# Designing a minibinder against a Smittium F5/8 type C domain-containing protein

The target was an F5/8 type C domain-containing protein from Smittium, possibly just one domain of it: MKNLNLEIKSIKVSSVLNRNTREYGKKHLIDGNLETCWNSDQGSPQHIIIDFNDPLCINKIEFTFQGGFVGKTAEIYAFENENPLLLETVHPLDSNALQAFPLKNQKSFLRYKINFPASTDFYGRITLYSLSLLGPE

The starting binder was a helical design of 78 residues: QSERRRELKRQLKRNKHKIEIYEADVEKLKEEIEGLSDDDDESGEELRAMFEMLEAIRAYLKRERRVLRKLREALREQ

Folding the sequences together gives this model.
Amino acid sequence: MKNLNLEIKSIKVSSVLNRNTREYGKKHLIDGNLETCWNSDQGSPQHIIIDFNDPLCINKIEFTFQGGFVGKTAEIYAFENENPLLLETVHPLDSNALQAFPLKNQKSFLRYKINFPASTDFYGRITLYSLSLLGPE
Amino acid sequence: QSERRRELKRQLKRNKHKIEIYEADVEKLKEEIEGLSDDDDESGEELRAMFEMLEAIRAYLKRERRVLRKLREALREQ
Repeated sequence: MKNLNLEIKSIKVSSVLNRNTREYGKKHLIDGNLETCWNSDQGSPQHIIIDFNDPLCINKIEFTFQGGFVGKTAEIYAFENENPLLLETVHPLDSNALQAFPLKNQKSFLRYKINFPASTDFYGRITLYSLSLLGPE
Repeated sequence: QSERRRELKRQLKRNKHKIEIYEADVEKLKEEIEGLSDDDDESGEELRAMFEMLEAIRAYLKRERRVLRKLREALREQ
């Protein structure tokens, strides 16, 4: 398994708690610091959009959430041009532990989206300390 | 032992972060409740829902503060 995080061209998130991008922004998802996080604002759904420099195959995703602020349903999309294709839906547990989800995907795409239609939080917020995108090789 | 100590420190910091977020929620919700109490005629069901949410968050915080104490105890034993 190869960690694809270094191949990310850009990452976007649906929202940031109190618009405080310095403390809770998207950069904390892949900065290797498990003490910093992306914290979404309230409401559902929330999402993460990932663009790679080249088409890459994600076949495993690892999340480290804050328990209480977990995306309890995660829909993994890829894009063929502008059209979303649902690859798989996974169900993270309400836990602080690293959770790994193998995907059946064998195709390479430039853009992926992780959609969270629901959270374990009272207000629909997501707190995510780390996101790892893994592929073959 | 040192890997376990580092993991406990991460768990402690994450638990403190959760508590801080929910503590801020409590304060914001208390302010919203005070605002609706001033306009009380049309606010009865909304006010009741806000009190119920406030109590739910407070109960959750009580449990999370117990977890924080246990994490601190575990770290001292390392």

The site consisted mostly of target loops. The binder's first helix ran from target L34, E35 and Y129, past Q66 and F69, to Y123 and R125, while its second helix rested against target F122. Every structure here, like every gain, loss or lack of change, was computed rather than measured. Each candidate carried substitutions in the binder and was compared with the baseline, the best design up to that point.

## Candidate 1: K13H, K18L, Y22L, D25V

Together, K13H, K18L, Y22L and D25V appeared highly detrimental to predicted binding. Binder K13 and D25 had formed salt bridges with target E35 and R125, while binder K18 and Y22 had hydrogen-bonded to the target backbone at G67 and G68. No reliable pose emerged, plausibly because so much polar pairing was removed at once.

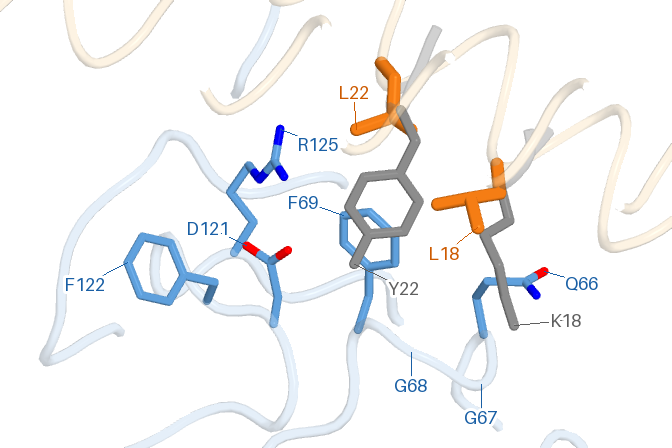
K18L and Y22L near target Q66, G67, G68 and F69, with old side chains gray, new ones orange and target residues blue. These views use one predicted model apiece and draw its polar contacts as dashes; the text follows the consensus of the predictions, so the two can differ.

## Candidate 2: R14K, H17K, K18E, M53E

The variant with R14K, H17K, K18E and M53E was expected to bind far more weakly than the baseline. The original side chains had lain against target Y129, Y24, F69 and F122, respectively. New charges may have suited these aromatic surfaces poorly, but the variant could not be placed with confidence.

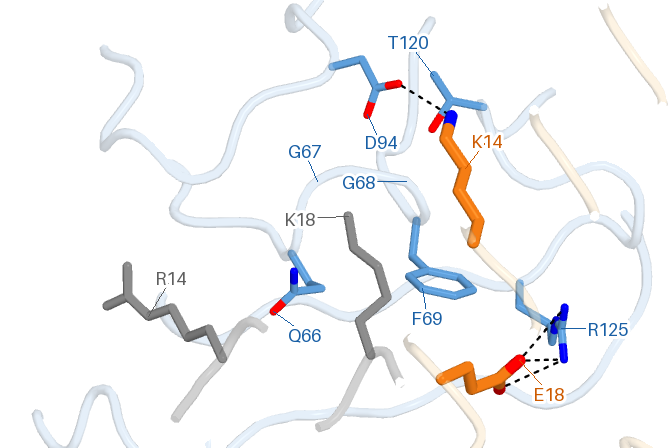
K18E and R14K with target Q66, G67, G68 and F69.

## Candidate 3: N15D

Carrying N15D, the design was predicted to be a weaker binder than the baseline. Binder N15 had only grazed target Q66, yet a negative charge on a side chain of similar size left the pose uncertain. So slight a contact did not explain the loss.

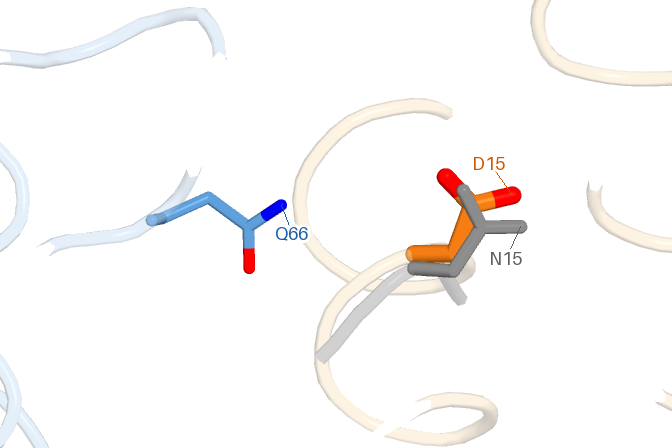
N15D beside target Q66.

## Candidate 4: I21L

With I21L, the modelled association seemed to improve. Both side chains packed against target F69 from the middle of the first helix. Leucine branches farther from the backbone and generally favors helices, so it may have fitted the ring more comfortably. Although binder K13 lost its salt bridge to target E35, I21L was carried forward into the baseline.

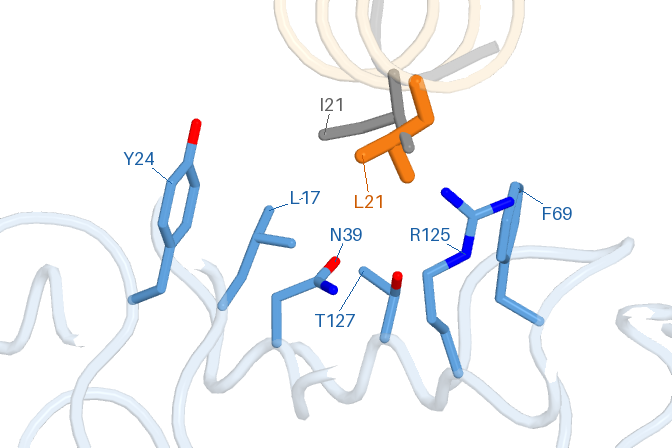
I21L among target Y24, N39, F69 and R125.

## Candidate 5: D25M

The sequence containing D25M was predicted to bind much more loosely. Binder D25 had touched target Y123 and formed a salt bridge with target R125, despite sitting near the target's negatively charged D121. Methionine gave no dependable pose, suggesting that the attraction to the arginine had outweighed the nearby repulsion.

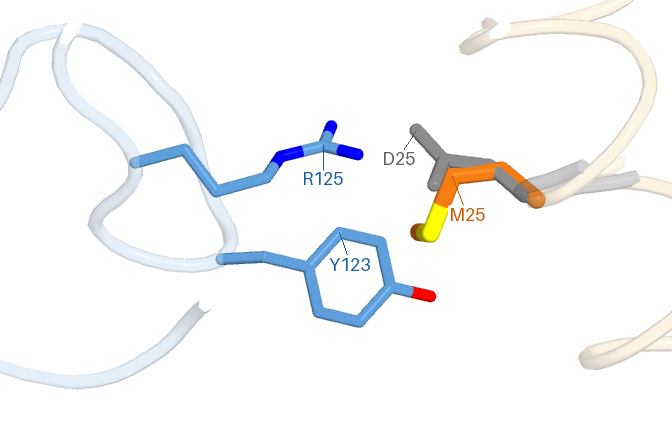
D25M laid onto the earlier design's pose, beside target Y123 and R125.

## Candidate 6: K13Q, R14K, L21M, K28R

After K13Q, R14K, L21M and K28R, computed binding was sharply reduced. In the baseline, binder R14 had hydrogen-bonded to the backbone of target L34, binder L21 had covered target F69, and binder K28 had hydrogen-bonded to target Q42. The substitutions were chemically mild, but together they left the binder's position unresolved, and none could be blamed individually.

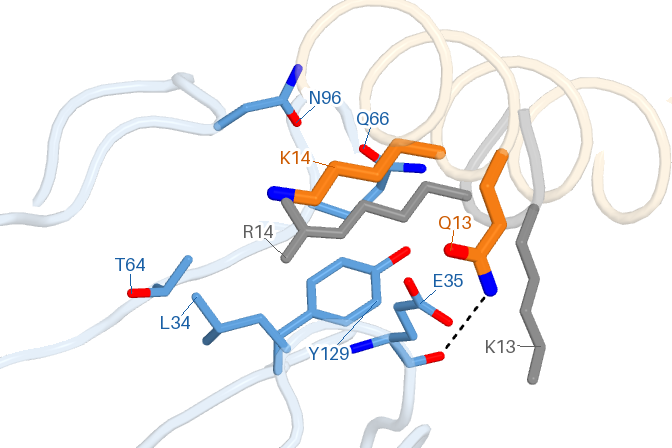
R14K and K13Q near target L34, E35, Q66 and Y129.

## Candidate 7: R14M

R14M appeared inconsequential for predicted binding. Methionine gave up the arginine's contacts with target L34 but stayed against target Y129 and also reached target Q66 and N96, with its backbone hydrogen-bonding to that glutamine. The exchange apparently balanced out, implying that a positive charge was dispensable here. The baseline kept R14.

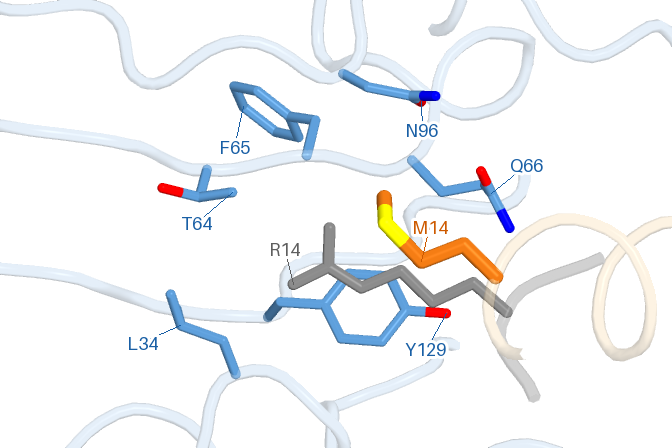
R14M among target L34, Q66, N96 and Y129.

## Candidate 8: Y22F

The Y22F variant was expected to show far weaker binding than the baseline. Removing only a hydroxyl left no trustworthy pose. In the baseline, binder Y22 simply packed against target F69, which did not explain the loss. Its hydrogen bonds to target G68 and D121 in the starting design hinted, inconclusively, at a polar role.

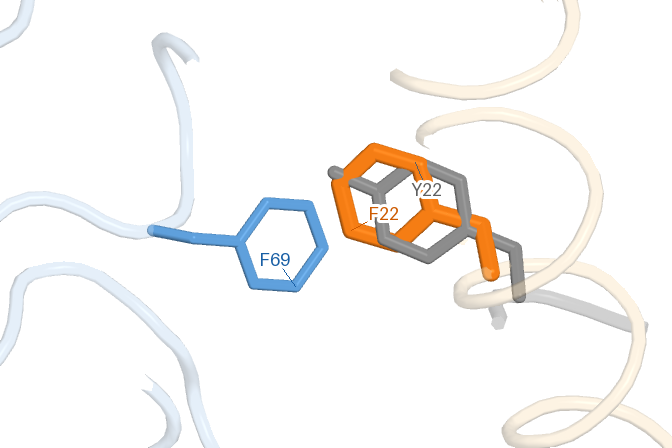
Y22F beside target F69.

## Candidate 9: K13M, R14M, L21T, K28M

Carrying K13M, R14M, L21T and K28M, the design was modelled as a weaker binder than the baseline. All the new side chains touched the target, but binder M28 lay against target Y123 in place of the hydrogen bond to target Q42. Binder H17 left target Y24 and N39 to hydrogen-bond with target Y129. These shifts, or the smaller threonine against target F69, may have been costly, since R14M alone had been neutral.

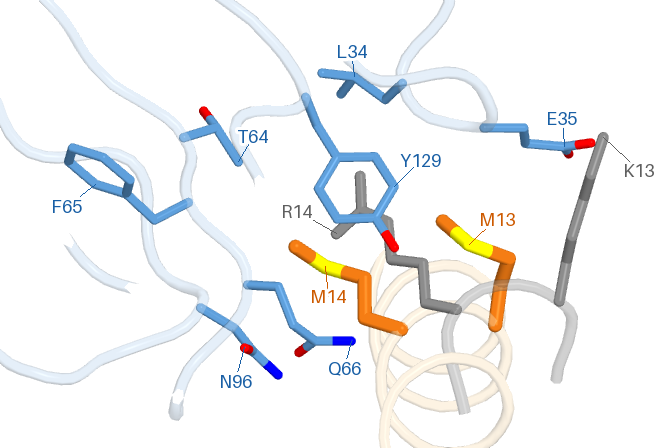
R14M and K13M near target E35, Q66, N96 and Y129.

## Candidate 10: K13F, R14S, L21S, I57V

With K13F, R14S, L21S and I57V, the computed association seemed to deteriorate severely. Binder K13 and I57 had made only glancing contact, whereas binder R14 and L21 had rested on target Y129 and F69. Serine was perhaps too small and polar to cover either ring, though no convincing pose was available to show it.

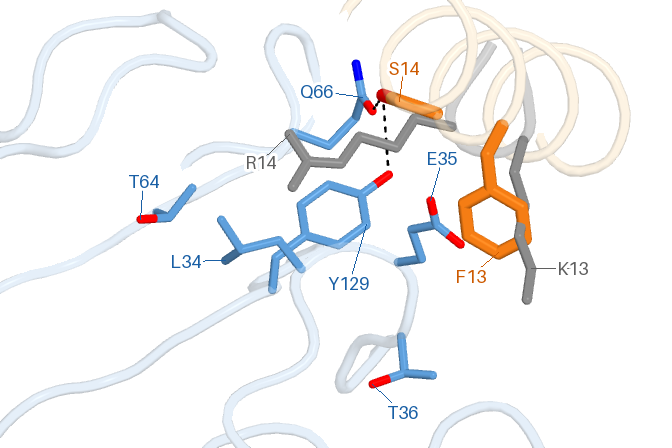
R14S and K13F near target L34, E35 and Y129.

## Candidate 11: R10I

The sequence containing R10I was predicted to bind more tightly. Early in the first helix, isoleucine kept the arginine's packing against target L34 and E35, and binder K13 regained its salt bridge to target E35. A compact hydrophobic side chain plausibly made a better neighbor for the target's leucine. R10I joined I21L in the baseline.

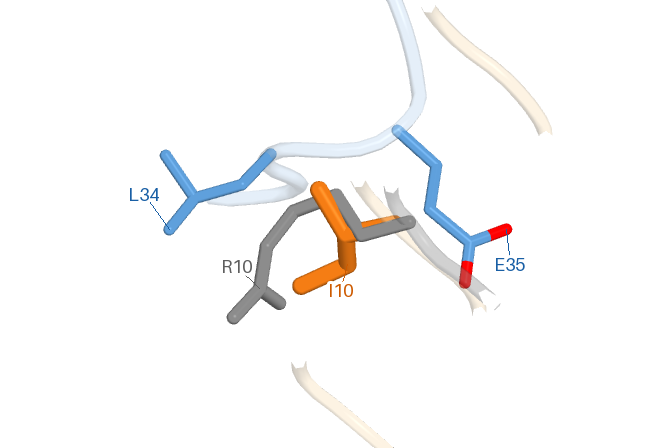
R10I beside target L34 and E35.

## Candidate 12: I10A, H17W, K18R, Y22W

After I10A, H17W, K18R and Y22W, predicted binding fell steeply. Binder H17 had packed against target Y24 and hydrogen-bonded to target N39, while binder K18 and Y22 had both met target F69. The tryptophans may have crowded these surfaces, and alanine offered little to target L34, but the pose was too uncertain to tell.

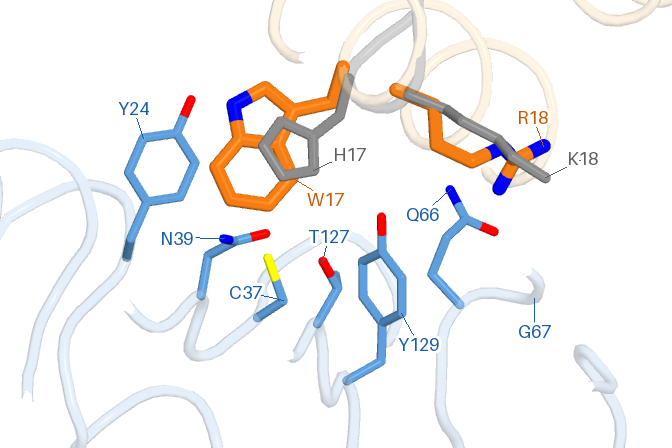
K18R and H17W laid onto the earlier design's pose, near target Y24, N39, Q66 and G67.

## Candidate 13: R14L

R14L appeared strongly detrimental to modelled binding. Leucine retained the packing against target Y129 and the backbone hydrogen bond to target Q66, but both it and binder I10 lost hold of target L34. Unlike methionine, it did not reach target N96 in exchange. Reach and shape therefore seemed to matter more here than hydrophobicity.

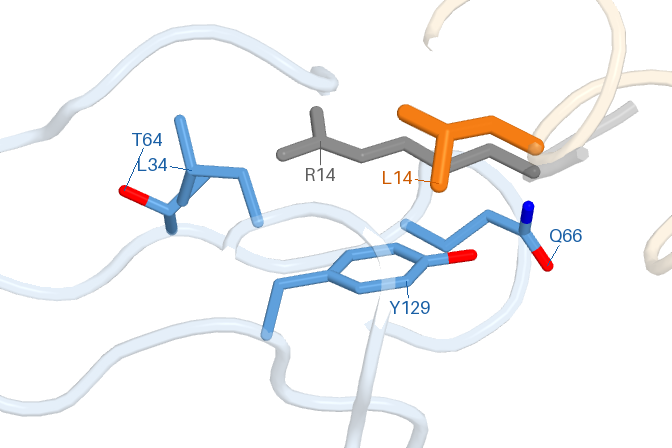
R14L among target L34, T64, Q66 and Y129.

## Candidate 14: D41K

The D41K variant was expected to bind on par with the baseline. At this position in the binder's second helix, neither side chain made lasting contact with the target, which presumably made the charge reversal harmless. It was not kept.

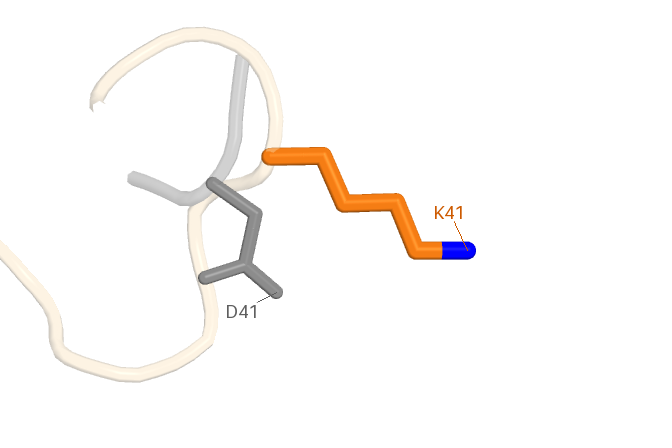
D41K, with no target residue close enough to be drawn.

## Candidate 15: K13A, E31I, E34P, M53I

Carrying K13A, E31I, E34P and M53I, the design was predicted to bind about as well as the baseline. Binder A13 still touched target E35 without a salt bridge, and binder I53 took over the packing against target F122. Binder positions 31 and 34 had no persistent target partner. The salt bridge looked dispensable, unless another substitution had compensated, and the baseline stood.

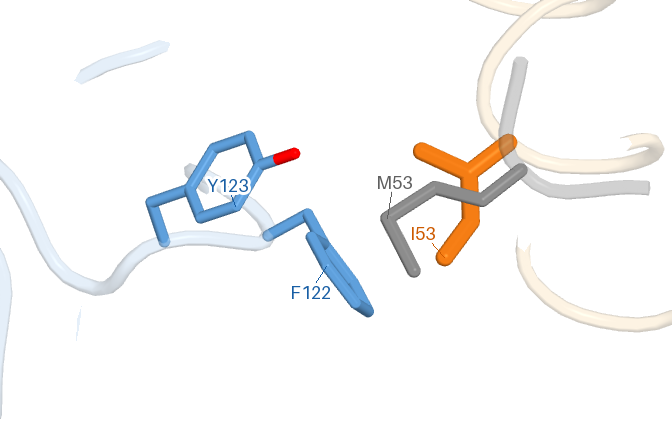
M53I beside target F122 and Y123.

## Candidate 16: K18R, K28Q, M53I, K70E

With K18R, K28Q, M53I and K70E, the modelled association seemed to hold. Binder R18 kept the contacts with target Q66 and G67, trading packing against target F69 for a hydrogen bond to target N96. Binder Q28 still bonded to target Q42 and, along with binder L29 and E32, newly contacted target Y123. Binder R14, however, lost its backbone hydrogen bond to target Q66. The rearrangement brought no net gain and was not adopted.

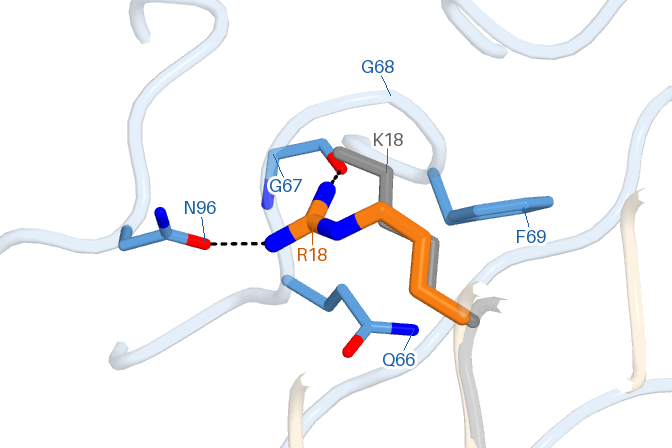
K18R among target Q66, G67, F69 and N96.

## Candidate 17: R14Y, L21W, Y22F, D25L

The sequence containing R14Y, L21W, Y22F and D25L was computed to bind far more loosely, and no credible pose was found. Y22F had already been damaging alone, as had replacing the aspartate that paired with target R125. Bulky rings facing target Y129 and F69 may have added strain, but their effects could not be separated.

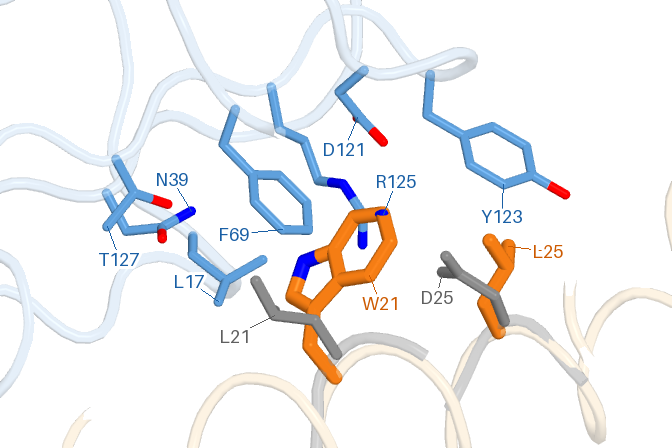
L21W and D25L laid onto the earlier design's pose, near target F69, D121, Y123 and R125.

## Candidate 18: R14Q, M53I, R58Q, E64D

After R14Q, M53I, R58Q and E64D, predicted binding improved. Binder Q14 preserved the hydrogen bond to the backbone of target L34 and the packing against target Y129, and hydrogen-bonded to target N96 instead of Q66. Binder I53 stayed on target F122, while binder positions 58 and 64 made no sustained contact.

Elsewhere, binder H17 gained packing against target C37. Binder I10 lost its packing and K13 its salt bridge with target E35, and binder K18 lost its hydrogen bond to target G67. Glutamine's amide plausibly suited its polar neighbors, but no substitution was tested alone, so the credit belonged to the set. All four were carried forward.

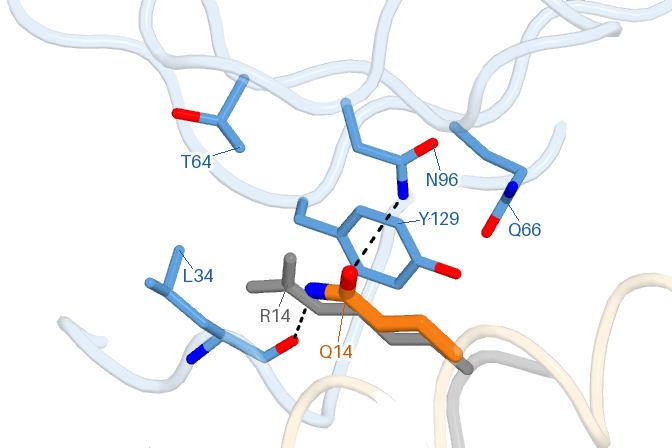
R14Q among target L34, Q66, N96 and Y129.

## The final design

Candidate 18 was the best design overall, combining R10I, R14Q, I21L, M53I, R58Q and E64D. It was predicted to bind far better than the starting design, and its interface was modelled with confidence.

Its sequence was: QSERRRELKIQLKQNKHKIELYEADVEKLKEEIEGLSDDDDESGEELRAMFEILEAIQAYLKRDRRVLRKLREALREQ

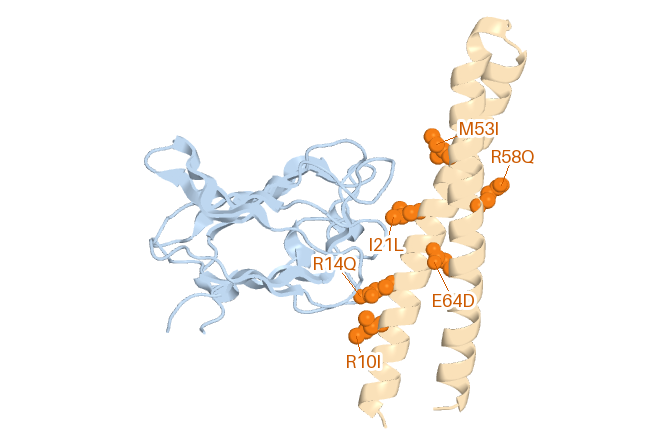
The whole final complex, with the target pale blue, the binder pale orange and the side chains that differ from the start as orange spheres.

## What this target wants from a binder

The predictions favored a first helix that combined hydrophobic packing with well-placed polar groups. The clearest gains came from isoleucine at binder position 10, against target L34, and leucine at binder position 21, against target F69. Binder position 14 seemed to need a flexible side chain that covered target Y129 and also reached target L34 or N96, as arginine, methionine and glutamine did.

The models also favored keeping tyrosine at binder position 22 and aspartate at 25, the latter opposite target R125. Binder H17, facing target Y24, C37 and N39, and binder K18, facing target Q66 and F69, stayed in the interface, though neither was tested alone. On the second helix, either methionine or isoleucine at position 53 supplied a hydrophobic partner for target F122.

In the binder, the predictions argued against leucine at 14, aspartate at 15, removing the hydroxyl at 22 and placing a hydrophobic residue at 25. Combinations that put tryptophan or serine at the center of the interface also fared badly, whereas a charge reversal away from it made no evident difference.